# Shaping a minibinder against an acyl carrier protein

The target is an acyl carrier protein from Myxococcota, or possibly one domain of it. The binding site is mostly helical, with leucines and a methionine set among serines and many acidic side chains. The binder is a helical miniprotein of 94 residues.

Target sequence: MSDAPNRDRVVAMVAKILKLEAEKINGSDRLREDLGMDSLASLELLSCISDELDVDIELDEAMELVTIDDACAFVDRVSSEQRGA

Starting binder: SLDRVFREYERVAGRFRFTPRQRRQADAALRQLRRIWERRGGRAIVALFARSVEGLSAADVRRRAERANRAGDTETALRLFRRYAVVDLVELAQ

Structure prediction before any mutation:
């Protein structure tokens, strides 16, 4: 059981997409510069997030995320907005 | 037409042994690609993806996806299916 399920999910998704060890991913890591995420990987990440969280996310929004922390905050924000309707 | 192109991608996806979760992820990727093309045109697809898929052909990537699918490696098949759709759209836009 996890008290922060969105962070663990985001890190796991990124690790799977980029073939990295989840334990070695830090919140300050930059998606493109530090982890090597390209546009195709961003589409893959968006597809996973959209399915798992049942949210409608634009690729442009995903491309604007800089760090792992930014991605986690984005997912938390989107999840909160759906529940707070 | 764009409808015909995306129906073909959906038909191709239907021939794969995707789990329901994998199929939803394939469909999510197709929705985003279609949305980009509808809103911003084929030039936006090229601007976003051409470097990521440089040197690939849609036919070759699709054959590789189909091989992975037949081998039961449906995660690799899903990854290659998304790549196939992107390469195909880049080819179409050029």
């Amino acid at each position: 059981m996890s008290d922060a399920p969105n962070r663990d999910r985001v890190v796991a998704m990124v690790a799977k997409i980029l073939k990295l060890e989840a334990e070695k991913i830090n919140g300050s890591d930059r998606l493109r510069e530090d982890l090597g995420m390209d546009s195709l990987a961003s589409l893959e990440l968006l597809s996973c997030i959209s399915d798992e969280l049942d949210v409608d996310i634009e690729l442009d929004e995903a491309m604007e995320l800089v760090t792992i922390d930014d991605a986690c905050a984005f997912v938390d924000r989107v999840s909160s907005e759906q529940r707070g309707a | 037409s764009l409808d015909r192109v995306f129906r073909e991608y959906e038909r191709v996806a239907g021939r794969f042994r995707f789990t329901p979760r994998q199929r939803r992820q394939a469909d999510a990727a197709l929705r985003q690609l279609r949305r980009i093309w509808e809103r911003r045109g084929g030039r936006a697809i090229v601007a976003l993806f051409a470097r990521s898929v440089e040197g690939l052909s849609a036919a070759d990537v699709r054959r590789r996806a189909e091989r992975a699918n037949r081998a039961g490696d449906t995660e690799t098949a899903l990854r290659l299916f998304r790549r196939y759709a992107v390469v195909d759209l880049v080819e179409l836009a050029q």

The site lies between target D38 and M63. Binder helix 2 crosses target L43, L46 and S47, while its arginines pair with acids including target D51, D56, E58 and D60. Helix 3 sets binder F49 against target S39, L40, L43 and L59, and helix 5 reaches target L40 and E44.

The structures and binding effects described here, however plausible, are computed rather than measured. Each trial mutates the parent, meaning the best design so far, and all mutations are in the binder.

## The charged edge and the hydrophobic patch

Trial 1 combines R24Y, R35H and R83F, and predicted binding is greatly weakened relative to the parent. On helix 2, binder R24 and R35 give up their salt bridges to target D51 and D56. The tyrosine finds no lasting partner, and the histidine only grazes target E58. On helix 5, binder F83 rests on target L40 as the arginine did, so lost charge pairing is the likelier cause.

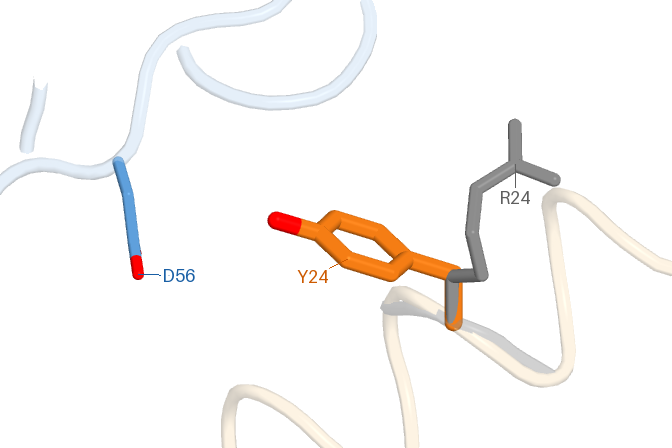
R24Y is shown near target D56, with the old binder laid onto the new pose, the old side chain in gray, the new one in orange and the target in blue. Here and below, any dashes link polar atoms that lie close in one sampled model; the text counts only contacts that most of the models share.

Trial 2 introduces R15S, I36F and L48E, which together increase the binder's predicted affinity. Binder I36 on helix 2 touches only target L59, whereas the broader F36 also covers D60 and M63. On helix 3, binder E48 keeps the backbone hydrogen bond to target S39, adds further hydrogen bonding there, packs against target S39 and M63, and pairs with target R32. Binder position 15 makes no steady contact in either form. The gain probably comes from positions 36 and 48, though their shares cannot be separated. All three mutations are carried forward.

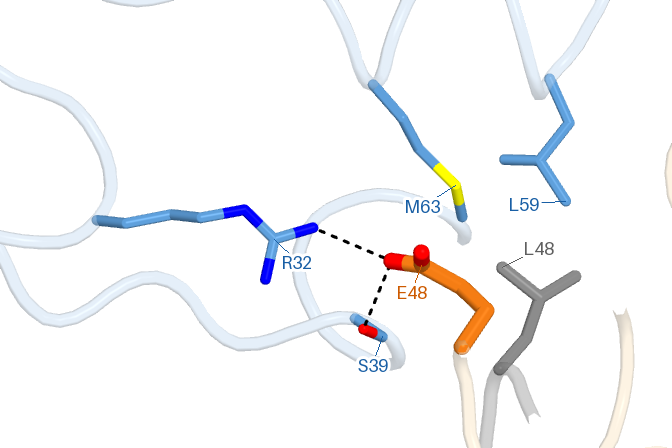
L48E is shown with target R32, S39, L59 and M63.

In trial 3, R21Y, R35K and S52P, when placed in the parent, shift predicted binding unfavorably. Binder Y21 removes a positive charge near target K16 but makes only glancing contacts, and binder K35 preserves the bridges to target D56 and E58. Binder P52 adds target D38 to the serine's contact with L40. These contacts do not explain the decline, although proline, lacking a backbone amide hydrogen, may disturb helix 3.

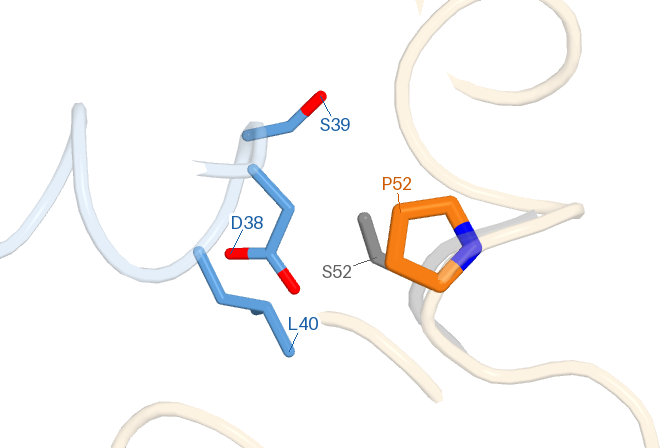
S52P is shown beside target D38, S39 and L40.

## The middle of the site

For trial 4, with R31F, Q32N and F36Y, the prediction is much weaker binding than the parent's. Binder Q32 hydrogen-bonds to target S50 and the backbone of L46. Asparagine, one methylene shorter, still touches L46 but loses those bonds. Binder Y36 loses target M63, and binder F31 loses the arginine's faint contact with target D56. Shorter reach at position 32 and a hydroxyl near a nonpolar patch at position 36 are both plausible costs.

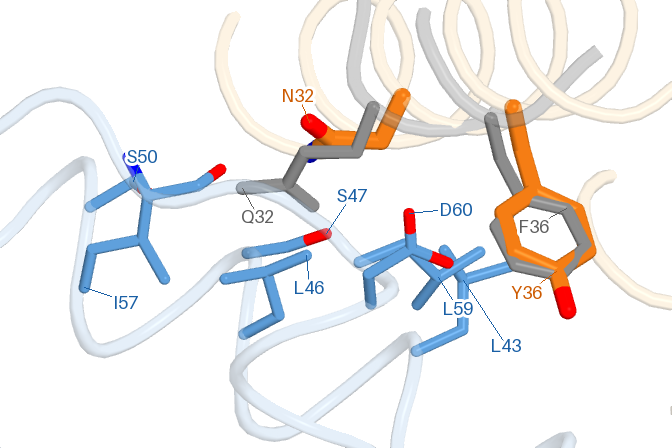
Q32N and F36Y are shown with target residues including L46, S50, L59 and D60.

Within the binder, the A28N, V53A and R83Y mutations of trial 5 sharply decrease expected affinity. In the parent, binder A28 lies against target S47, while binder V53 and R83 touch target L40. The variant cannot be placed reliably on the target, so its contacts are unknown. Crowding at position 28 or poorer cover of target L40 could be responsible.

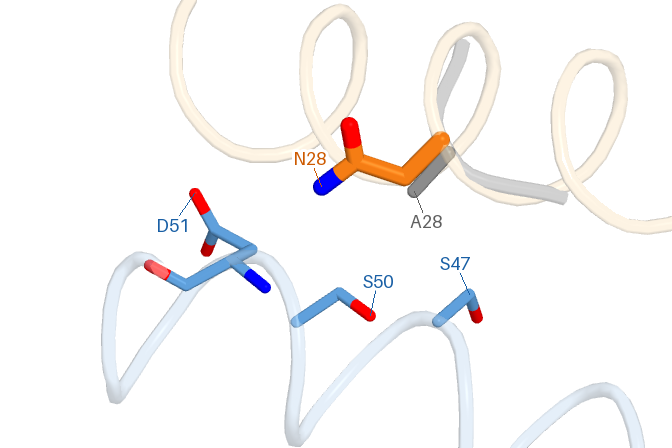
A28N is shown near target S47, S50 and D51, with the variant laid onto the parent's pose.

Trial 6 places Q32Y and F49E in the parent and shifts modelled binding very unfavorably. Again, no trustworthy bound arrangement emerges. A bulky ring replaces the amide that bonds to target L46 and S50, and a carboxylate replaces the ring resting on target S39, L59 and M63. Burying a negative charge against an already acidic protein is likely to be costly, but either mutation could do the damage.

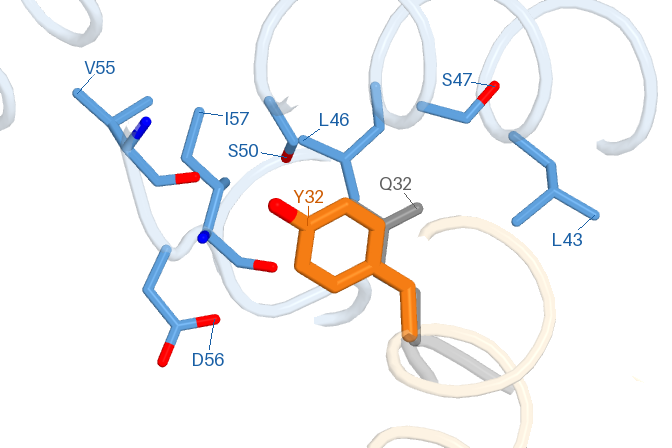
Q32Y is shown near target L46, S47, S50 and I57, with the variant laid onto the parent's pose.

## Helix 5 and the polar rim

Trial 7 makes L33A, R79V and R82Q, and computed binding is weakened relative to the parent. Binder A33 no longer reaches target L43. On helix 5, binder R79 and R82 surrender their salt bridges to target E44, leaving a valine that scarcely meets it and a glutamine that bonds to target S47 instead. The new hydrogen bond apparently cannot repay the lost packing and charge pairing.

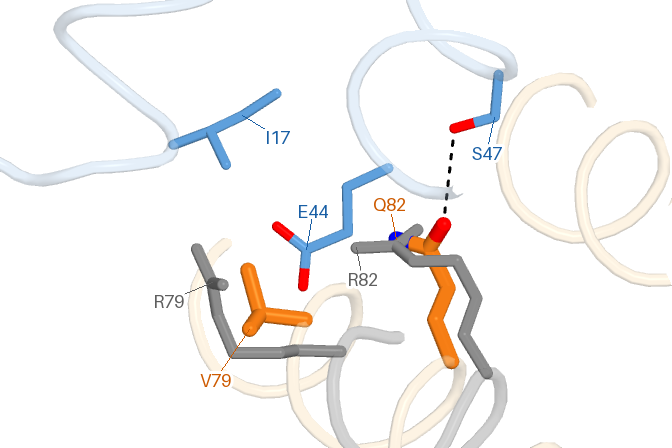
R82Q and R79V are shown with target I17, E44 and S47.

In trial 8, the E48H and R82W mutations decrease the binder's predicted affinity. Binder H48 retains the backbone bond to target S39 and the contact with M63, but loses the glutamate's other interactions with S39 and its bridge to target R32. Binder W82 lies against target E44 without the arginine's complementary charge. Each mutation removes an ion pair, which may account for the result.

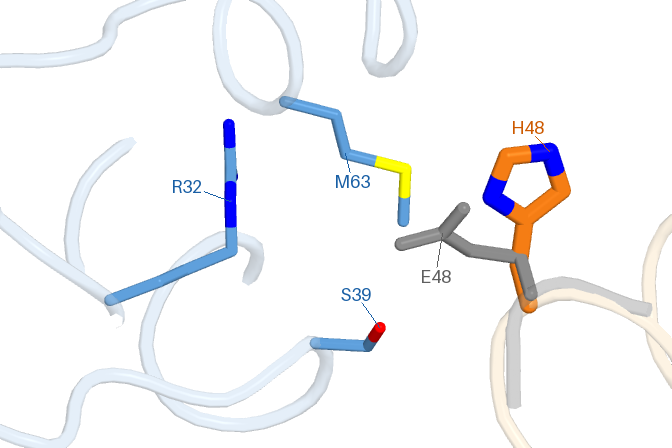
E48H is shown with target R32, S39 and M63.

Placed in the parent for trial 9, R35K, S52Y and R79V move expected binding in an unfavorable direction. Binder K35 pairs with target D56 but no longer E58, and binder V79 loses target E44. Binder Y52 spreads over target D38, S39 and L40, while binder V53 and R83 lose hold of L40. A large side chain may thus gain contacts at its neighbors' expense.

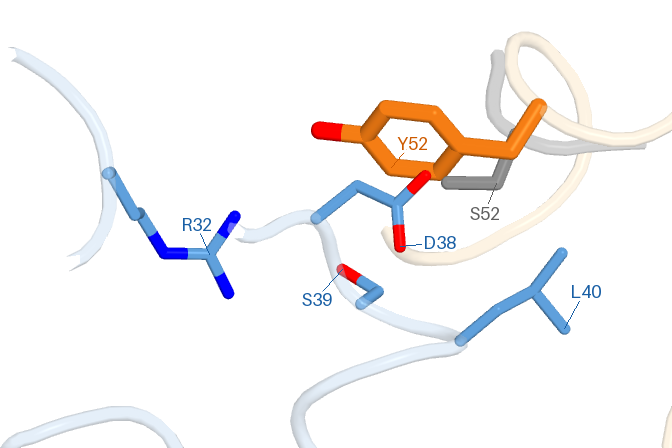
S52Y is shown with target R32, D38, S39 and L40.

With R21K, R39K and S52K, trial 10 is predicted to bind more weakly than the parent. Binder K21 gains a salt bridge to target E52, binder K39 keeps the bridge to target D60, and binder K52 pairs with target D38 while still touching L40. The contacts look favorable and leave the outcome unexplained.

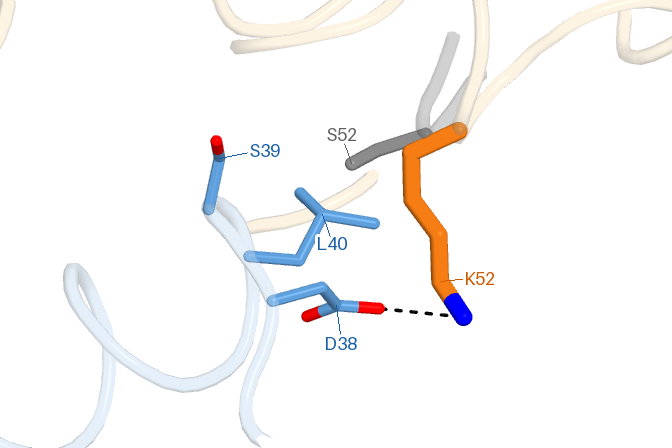
S52K is shown beside target D38, S39 and L40.

## Helix 3 and its neighbors

Within the binder, the R40Q, E48D and F49H mutations of trial 11 greatly decrease computed affinity. No dependable pose is found. In the parent, binder R40 only brushes target D60, so suspicion falls on helix 3. Aspartate may be too short to reproduce the glutamate's contacts, and histidine is a more polar partner than phenylalanine for target L59 and M63.

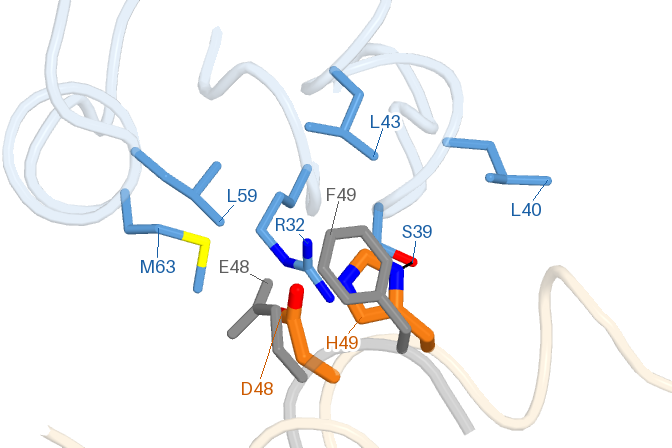
E48D and F49H are shown with target residues including R32, S39, L59 and M63.

In trial 12, I45F, E48Y and A50G, when placed in the parent, shift predicted binding favorably. Binder Y48 gives up the bridge to target R32 but keeps the backbone bond to target S39, and its ring covers target L59 as well as S39 and M63. Binder positions 45 and 50 make no steady target contact before or after, though indirect effects are possible. The salt bridge therefore seems dispensable when broader packing replaces it. This variant becomes the parent.

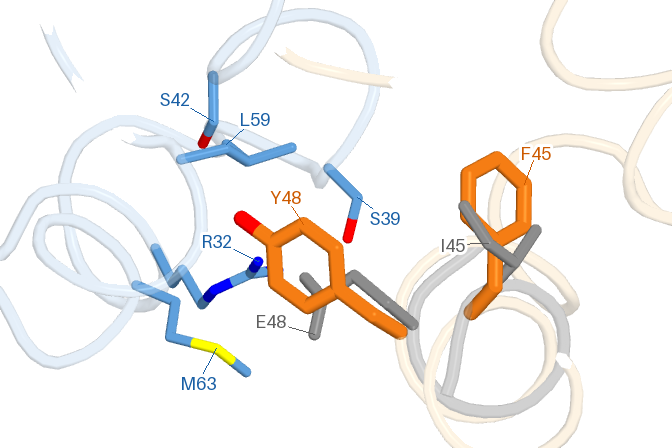
E48Y and I45F are shown with target R32, S39, S42, L59 and M63.

Trial 13 tests Q32A, L33Y and F49S, and modelled binding falls far below the parent's. The variant's position on the target is uncertain. Alanine cannot make the bonds from binder Q32 to the backbone of target L46 and I57, serine removes the ring against target S39 and L59, and tyrosine may crowd target L43. Any of these could undermine the center of the interface.

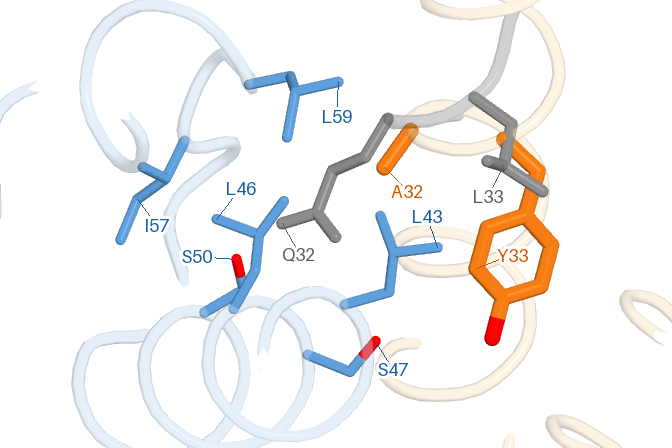
Q32A and L33Y are shown with target residues including L43, L46 and I57.

The S52A and V86A mutations of trial 14 increase the binder's expected affinity. Binder A52 gives up the serine's hydrogen bond to the backbone of target S39 and packs against target D38 as well as L40. Binder A86 largely withdraws from target L40, and elsewhere binder Q32 gains a bond to the backbone of target S47. Alanine's preference for helices, or room for the binder to settle, may explain the gain. Both mutations are kept.

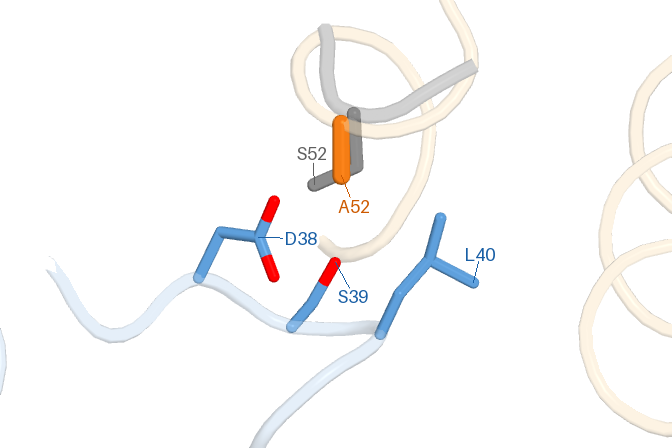
S52A is shown beside target D38, S39 and L40.

## Around target L59 and the acidic flanks

In trial 15, placing L33H, R39H and Y48D in the parent shifts computed binding very unfavorably. Binder H33 still meets target L43, but binder H39 loses the arginine's bridges to target D60 and E61. Binder D48 keeps only the backbone bond to target S39, shedding the ring's contacts with S39, L59 and M63. Lost attraction and lost packing probably compound each other.

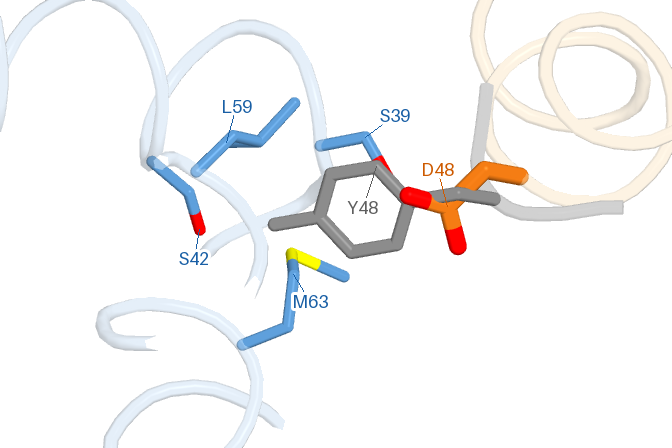
Y48D is shown with target S39, S42, L59 and M63.

For L33R, R39G and F49I in trial 16, the prediction is greatly weakened binding. Binder R33 hardly touches target L43, a nonpolar partner better suited to leucine, and binder G39 abandons target E58, D60 and E61. Binder I49 stays on target S39 and L40 but exchanges L59 for L43. Binder R24 and Q25 also lose their polar bonds to target D51, suggesting a wider disturbance of helix 2.

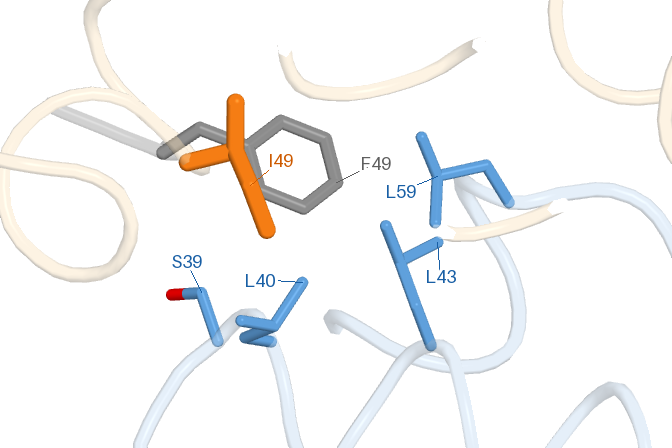
F49I is shown with target S39, L40, L43 and L59.

Within the binder, the R35E, R79P and R82Y mutations of trial 17 steeply decrease predicted affinity. Binder E35 sets a negative charge beside target E58, where arginine formed a salt bridge. Binder P79 and Y82 cannot form ion pairs with target E44, although the tyrosine packs there and bonds to target S47. Repulsion, lost attraction and a proline in helix 5 may all contribute.

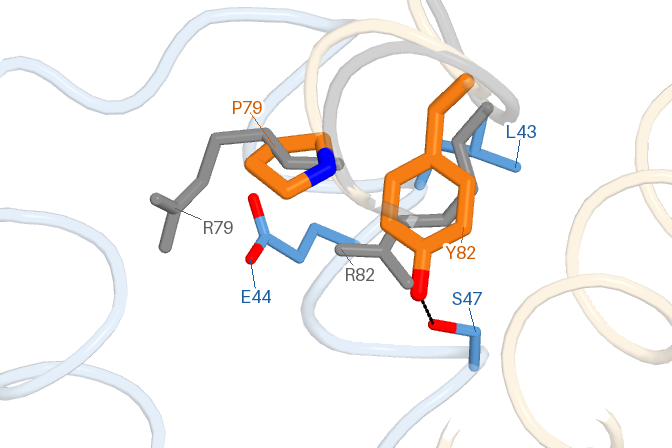
R82Y and R79P are shown with target L43, E44 and S47.

In trial 18, R39L and Y48F, when placed in the parent, shift expected binding unfavorably. Binder F48 reproduces the tyrosine's contacts, whereas binder L39 loses the bridges to target D60 and E61 and merely skims E58. The missing arginine is the likelier cause, though a role for the tyrosine hydroxyl is not excluded.

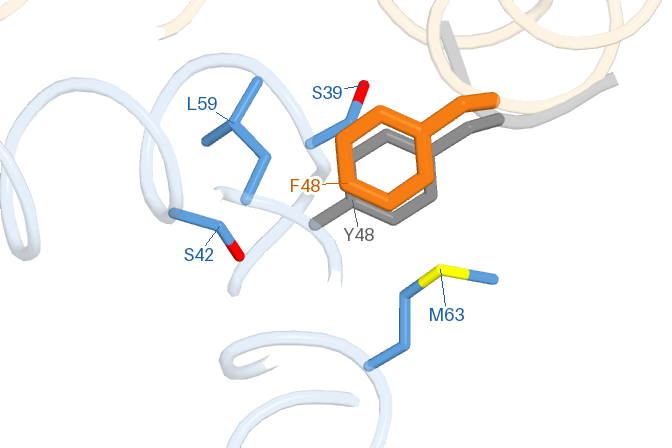
Y48F is shown with target S39, S42, L59 and M63.

## The interface as a whole

The best design comes from trial 14 and is predicted to bind far better than the starting binder. It differs from the start by R15S, I36F, I45F, L48Y, A50G, S52A and V86A.

Final binder: SLDRVFREYERVAGSFRFTPRQRRQADAALRQLRRFWERRGGRAFVAYFGRAVEGLSAADVRRRAERANRAGDTETALRLFRRYAAVDLVELAQ

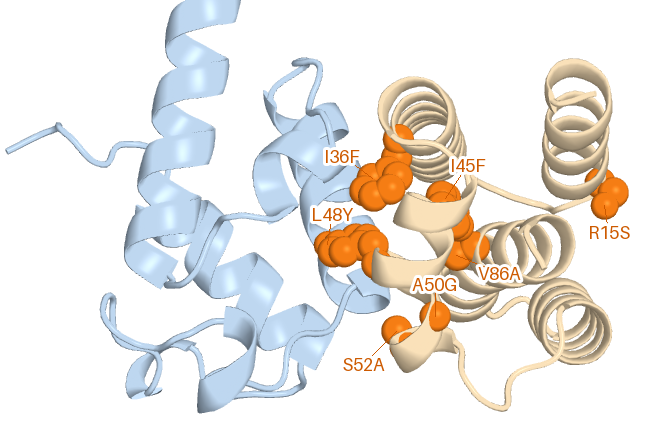
The final complex is shown with the target in pale blue, the binder in pale orange and the side chains that differ from the start as orange spheres.

Because every trial changes several residues, the preferences at single positions are inferences. The predictions favor aromatic rings at binder F36, Y48 and F49 around target L59 and its neighbors S39 and M63, with binder L33 on target L43. Between these nonpolar contacts, they favor binder Q32, whose amide reaches the target backbone. Small side chains suit binder positions 28 and 52, while binder V53 and R83 cover target L40.

Around this core, the predictions favor arginines facing the target's acids: binder R24 at target D51, R35 at target E58, R39 at target D60 and E61, and R79 and R82 at target E44. They disfavor designs that neutralize or reverse these charges, put polar side chains at binder position 49 or aspartate at 48, add bulk at 52, or place proline in a contacting helix.